The starting design is a 65-residue minibinder with an acidic N-terminal loop and two helices, set against a CENP-V/GFA domain-containing protein from Acinetobacter. Nothing here was made or tested, so every structure and outcome is a prediction.

Target: MSAEKLYTGSCLCGGIHYEVHGEVGPVIQCHCKRCRKANGTAFATNAPIQKADFKIVKGESLLKQFASTETTTRCFCQECGSPIISIKAEAPETYRLRIGTLDTALEHQPTMHIYAAYKAEWDHICDGLPQYDERP

Starting binder: GGDEEEEESSDDYYKWLFFQYYVKFQQEKKELIAQGDKKKIKELEARHIRIMNRLMEQYLKKKSQ

A model of the two together, with the target as the first chain:
Amino acid sequence: MSAEKLYTGSCLCGGIHYEVHGEVGPVIQCHCKRCRKANGTAFATNAPIQKADFKIVKGESLLKQFASTETTTRCFCQECGSPIISIKAEAPETYRLRIGTLDTALEHQPTMHIYAAYKAEWDHICDGLPQYDERP
Amino acid sequence: GGDEEEEESSDDYYKWLFFQYYVKFQQEKKELIAQGDKKKIKELEARHIRIMNRLMEQYLKKKSQ
């Protein structure tokens, strides 16, 4: 194994601080309506990480859960609303990190756009990355 | 329908995870080939194999439950 990487991140108010003791996976841009509503953005920017690598080092009691569907839970800071991770029961050892909350520089770029069929009409995708109407 | 959070089988979700990592691997490899950095290509390939093995193990564990 290569040397373990360390990433740190936090919510807007600074009440929650977390660490990722390992790799941050492929960055995905999701344009579905649920992601747009949950984040208040044109799309969500997420990457898979291992549950075992994720540690809240400050403010664990501030991390609130919302059962978005029967199998997906969104976790966010209850004080400021910053989304942190989402968890799919289908693969519970993987978390989906909202990489916009990272304080550590991430060296790799987004890989693709998914659910582009549901893109906000006011947004334009100009980066040349692969676009999928839903999910490949 | 039509969103990232819809219920799906573990088979489908792990297939999606494998695909995400495959796409990233291919994009990174393409860039390293253009740079001519054979050592980093070998390191990338080894890392990709470890990731795929870990995901397969997690999938098989989930499937056995």

The binder's loop lies among the target's basic R34, R74, K88 and R96. Its first helix rests on target P26, I28, M112 and I114, while its second makes mostly polar contacts around target Q50 and E93.

## Step 1: Loop and first helix

Binder E7 touches target T71 near the like-charged E70, binder E8 forms salt bridges with target K88 and R135, and binder V23 rests on target M112. Is E7I/E8L/V23M bad news for binding?

Yes, the prediction is far worse, and no reliable pose emerges. Losing E8's salt bridges may matter, but the replacements cannot be judged separately.

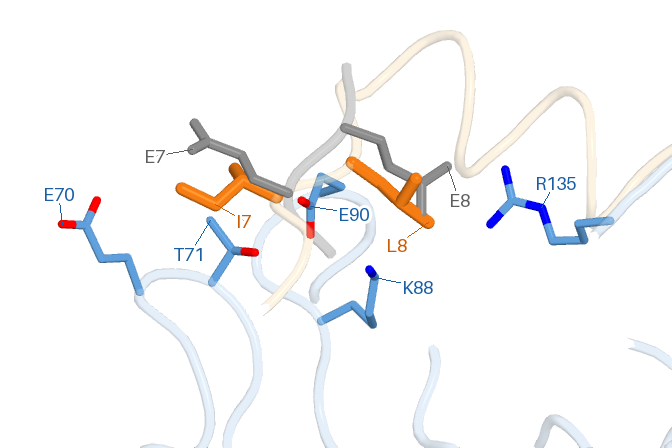
E7I and E8L laid onto the earlier pose, with old side chains gray, new ones orange and target E70, T71, K88, E90 and R135 blue. Each close-up shows one of several predicted models, with close polar atoms joined by dashes; the discussion ignores those that don't recur across predictions.

## Step 2: Proline in the loop

Binder E7, again, sits against target T71 and close to target E70. Should E7P bind worse than the starting design?

No, it is predicted to bind better, and it becomes the best design so far. P7 keeps the T71 contact, and binder E6 gains a salt bridge with target R34. Proline probably helps by removing repulsion and stiffening the loop.

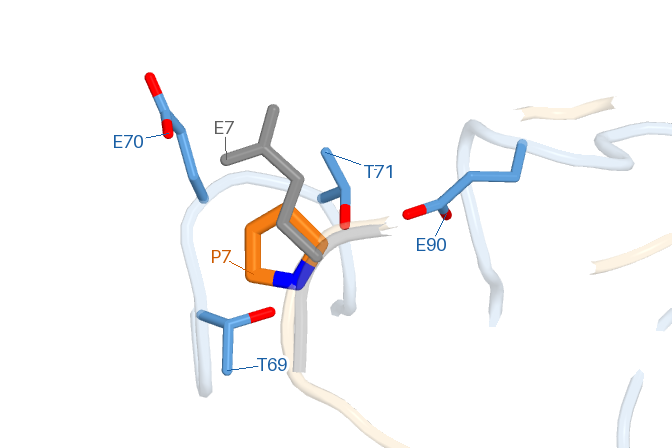
E7P beside target T69, E70, T71 and E90.

## Step 3: Polar helix positions

Binder S10 and Q27 hydrogen-bond to the target backbone at E90 and T111, respectively. Binder Q20 lies on target P26 and I28 and bonds to R96. How would a binder carrying S10K/Q20D/Q27H fare?

Far worse than the best design so far, by prediction, with no trustworthy pose. A charged aspartate against nonpolar P26 and I28 could be costly, though it is not tested alone.

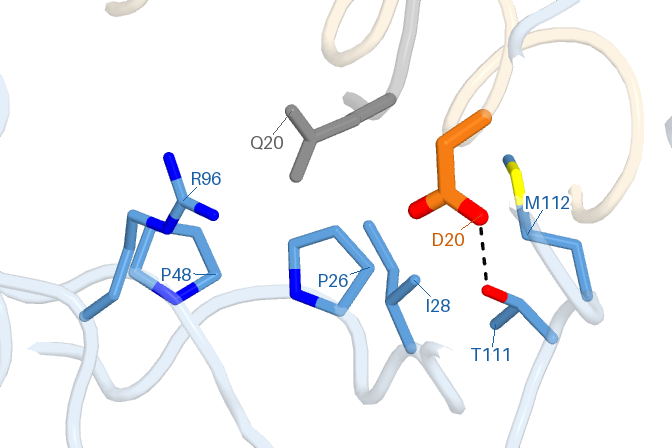
Q20D with target P26, I28, P48, R96, T111 and M112.

## Step 4: A smaller ring

Binder W16 covers target M112, I114, R135 and P136. W16F: keep or toss?

Either, as predicted binding is about the same, so W16 stays. F16 loses M112 but holds the rest, suggesting that a smaller aromatic ring covers enough of this patch.

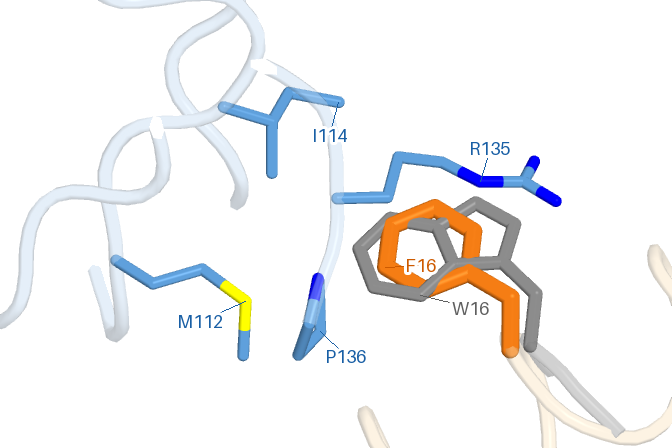
W16F against target M112, I114, R135 and P136.

## Step 5: Shifting charges

Binder E4 makes a backbone hydrogen bond to target K88, binder E5 pairs with target R34 and R74, and binder Q58 bonds to target Q50 beside E93. What would you expect E4M/E5K/Q58E to do?

Probably weaken binding greatly, and the prediction settles on no dependable pose. Lysine would face arginines and the new glutamate would neighbor an acid, so repulsion is plausible, though no single replacement can be blamed.

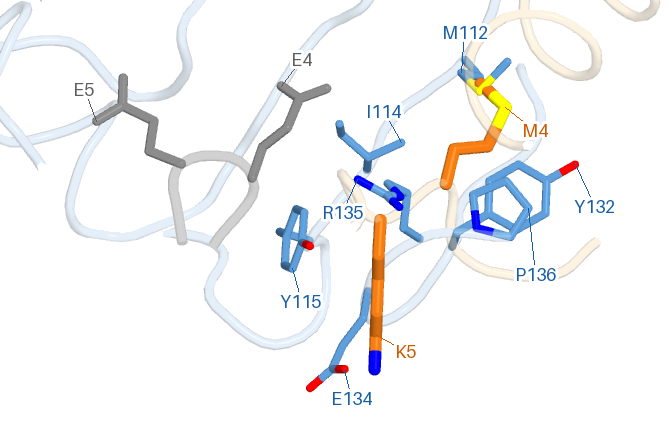
E4M and E5K laid onto the earlier pose, with target residues including Y115, E134 and R135.

## Step 6: Lysine at position 4

Binder E4's steady contact is that backbone bond to target K88. How does E4K alone change binding?

It erodes predicted binding. K4 hydrogen-bonds to target Y118 instead, and binder D3 loses target R34 and Y115. The positive charge seems to displace the loop from its basic surroundings.

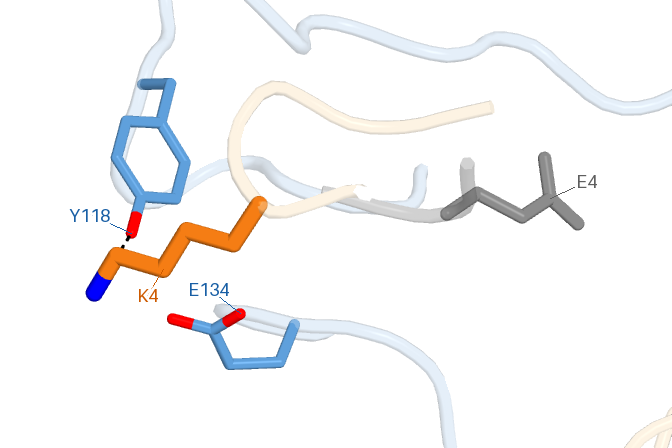
E4K with target Y118 and E134, the old binder laid onto the new pose.

## Step 7: Lysine at position 8

Binder E8 bridges target K88 and R135, and its backbone bonds to target E90. Does E8K spell trouble?

Yes, binding is predicted to weaken. K8 finds no lasting partner, and contacts shift along the loop. The likely cause is that lysine meets repulsion where glutamate found attraction.

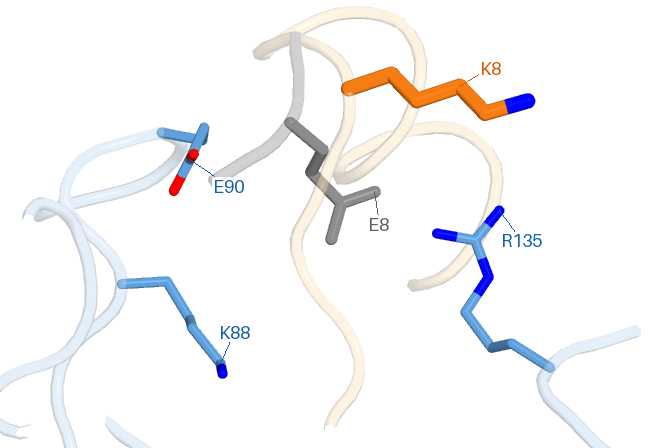
E8K near target K88, E90 and R135.

## Step 8: Isoleucine at position 13

Binder Y13 lies against target K88, E90 and A91 and hydrogen-bonds to target R96. Should Y13I bind worse than the best design so far?

Yes, according to the prediction. I13 touches K88, E90 and A91 but cannot bond to R96, and the loop's contacts rearrange. The missing bond or the missing broad ring could be responsible.

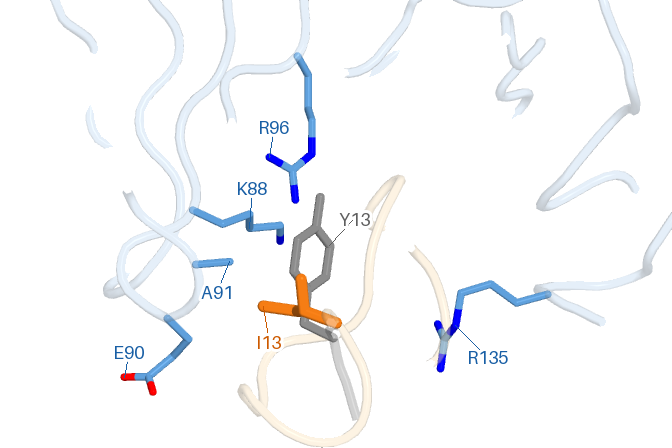
Y13I among target K88, E90, A91, R96 and R135.

## Step 9: Positions 5, 10 and 20

Binder E5 pairs with target R34 and R74, binder S10 bonds to the backbone of target E90, and binder Q20 touches target P26, I28 and R96. Were the binder to carry E5D/S10P/Q20I, how would it fare?

Likely better, and this becomes the best design so far. D5 keeps its arginine partners and adds target R96, I20 extends onto target P48 and M112, and P10 only grazes E90. Binder E4 gains target C30, C35 and N46.

The shorter acid may seat the loop more snugly, isoleucine suits a nonpolar patch, and proline may favor the start of the helix, but the credit is shared. Binder Y13 loses its R96 bond here too, so that bond appears dispensable.

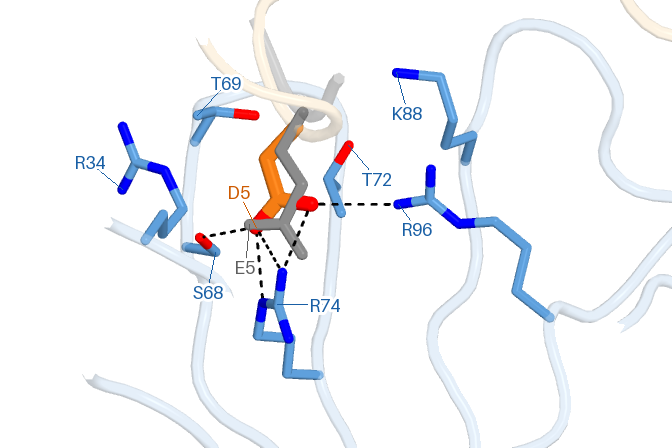
E5D amid target R34, S68, T69, T72, R74, K88 and R96.

## Step 10: Three charged residues

Binder E8 pairs with target K88 and R135, binder K24 lies along target G25, P26 and H108, and binder R54 hydrogen-bonds to target Q50. Is E8V/K24H/R54F one to keep?

Toss it, since predicted binding worsens. V8 holds only E90, H24 lets go of G25, and F54 touches Q50 without bonding. The lost polar interactions probably hurt, in unknown proportions.

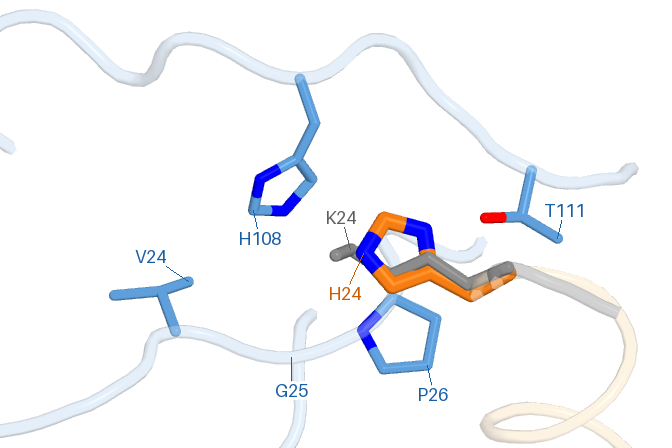
K24H beside target V24, G25, P26, H108 and T111.

## Step 11: Glutamates and a methionine

Binder D5 engages target R34, R74 and R96, binder P7 rests on target T69 and T71, and binder K24 on target G25, P26 and H108. What might D5E/P7E/K24M do to binding?

Probably weaken it. E5 loses R96 and the backbone bonds to target T69 and T72, E7 again approaches target E70, and M24 keeps lysine's contacts. That points to the loop, in agreement with step 2, without isolating a cause.

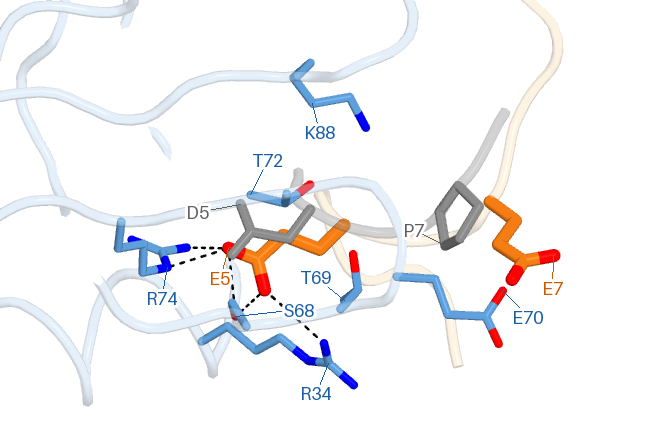
D5E and P7E near target R34, S68, T69, E70, T72, R74 and K88.

## Step 12: Edges of the interface

Binder D3 forms a salt bridge with target R34, binder K24 touches target G25, P26 and H108, and binder K62 contacts target A89 and E90. How does D3S/K24H/K62V affect binding?

It leaves predicted binding about as is, and is not carried forward. S3 still touches R34 without the salt bridge, H24 loses G25, and V62 merely brushes target E90 and P92. These positions look tolerant, unless opposing effects cancel.

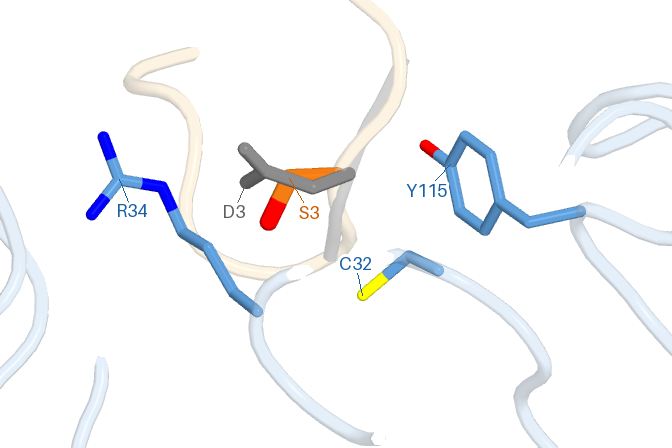
D3S with target C32, R34 and Y115.

## Step 13: Phenylalanine at position 54

Binder R54 leans on target Q50 and hydrogen-bonds to it. Is R54F on its own bad news?

Yes, predicted binding falls. F54 touches Q50 but cannot hydrogen-bond, while binder Q58 loses its bond to Q50 and binder K61 its salt bridge with target E93. Step 10 shows the same losses, suggesting that arginine supports this polar network.

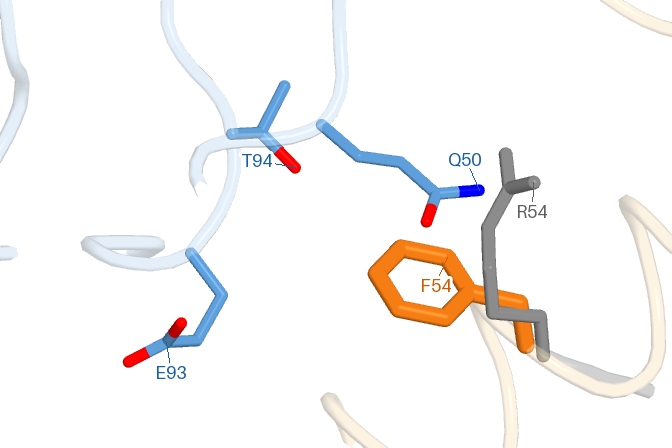
R54F near target Q50, E93 and T94.

## Step 14: A hydroxyl at position 14

Binder Y14 rests on target A91. Should Y14F bind any worse?

No, it is expected to bind about the same, and Y14 stays. F14 keeps the A91 contact, so the ring apparently does the work without the hydroxyl.

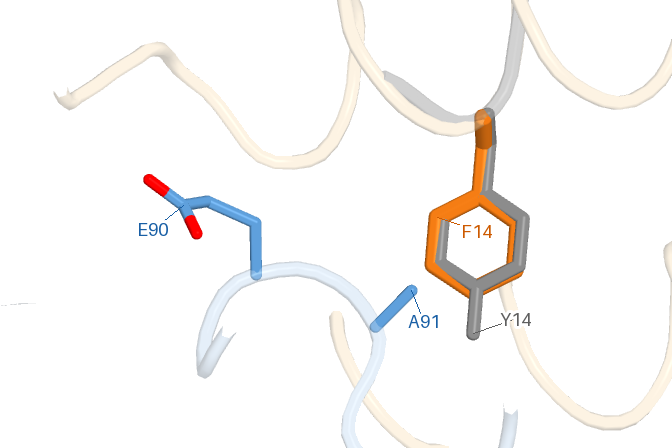
Y14F beside target E90 and A91.

## Step 15: Position 4 revisited

Binder E4 now touches target C30 and C35, bonds to N46 and K88, and forms a salt bridge with R96. How would E4K fare in this setting?

Likely worse than the best design so far. K4 only skims target Y115, and binder D5 loses target S68. As in step 6, a positive charge seems to unsettle the neighboring residues too.

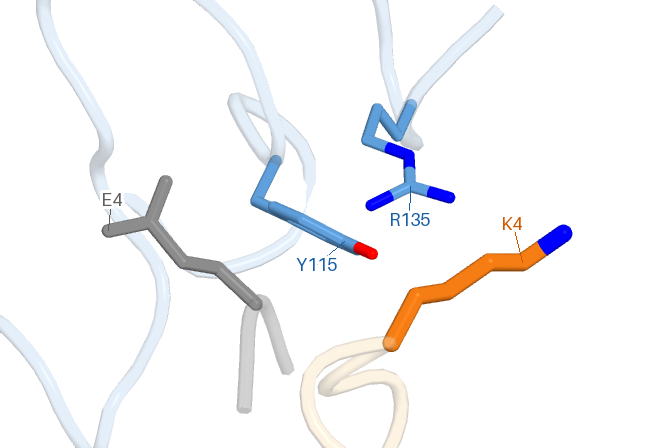
E4K with target Y115 and R135, the old binder laid onto the new pose.

## Step 16: Serine at position 3

Binder D3 touches target C32, pairs with R34 and makes a backbone bond to Y115. D3S alone: keep or toss?

Either would do, with predicted binding about level, and D3 remains. S3 retains all but the salt bridge, although binder D5 also loses its bridge to R34. The backbone bond may matter more here than the charge.

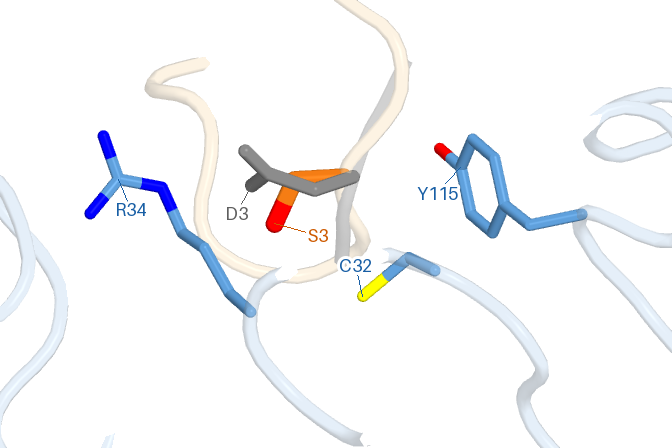
D3S against target C32, R34 and Y115.

## Step 17: Along the first helix

Binder P10 grazes target E90, binder Y13 lies on target K88 and A91, and binder K24 on target G25, P26 and H108. What would you expect of P10L/Y13R/K24L?

Probably weaker binding. L10 and L24 keep much the same contacts, while R13 lands near target K88, R96 and R135. Repulsion and loss of the ring are plausible causes, though Y13R is not isolated.

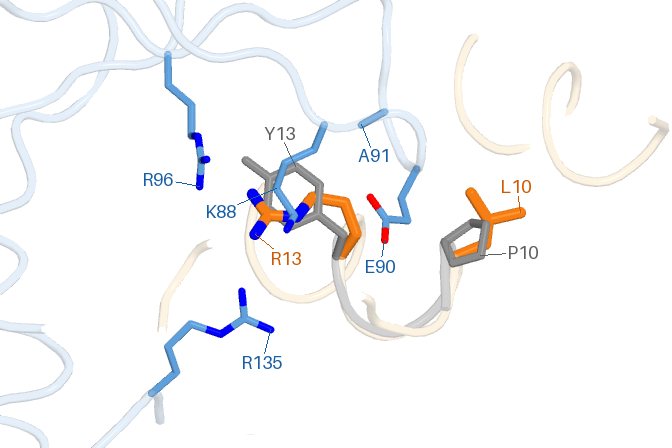
Y13R and P10L near target K88, E90, A91, R96 and R135.

## What the target wants

The best design overall comes from step 9. It carries E5D/E7P/S10P/Q20I and is predicted to bind far better than the start, with a confidently modelled interface.

Final binder: GGDEDEPESPDDYYKWLFFIYYVKFQQEKKELIAQGDKKKIKELEARHIRIMNRLMEQYLKKKSQ

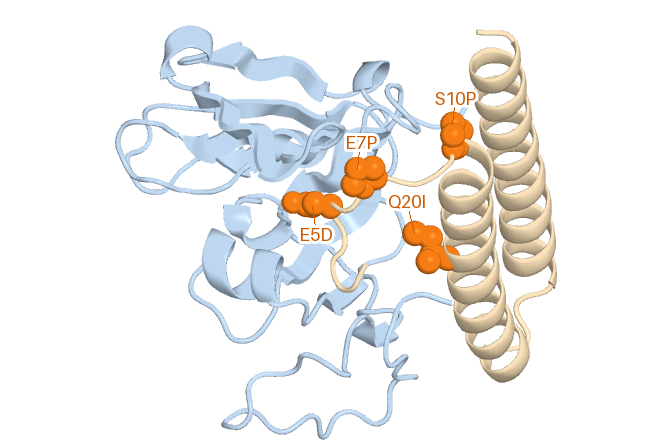
The final complex, with the target pale blue, the binder pale orange and side chains that differ from the start as orange spheres.

The predictions favor a loop with acids at binder positions 4, 5 and 8, facing target R34, R74, K88, R96 and R135. Aspartate at 5 appears preferable, though it only arrives in company. Beside target E70, proline at 7 does better than glutamate.

On the first helix, they favor tyrosine at 13 and accept either aromatic tried at 14 and 16. Isoleucine at 20 fits the nonpolar patch of target P26, I28, P48 and M112, sharing its credit with D5 and P10. On the second helix, they favor arginine at 54, bonding to target Q50 and apparently supporting binder Q58 and K61. Binder position 3 is forgiving, and 24 and 62 may be.

The things to avoid are positive charges in the acidic loop, an acid at 7, loss of the ring at 13, and a nonpolar ring at 54.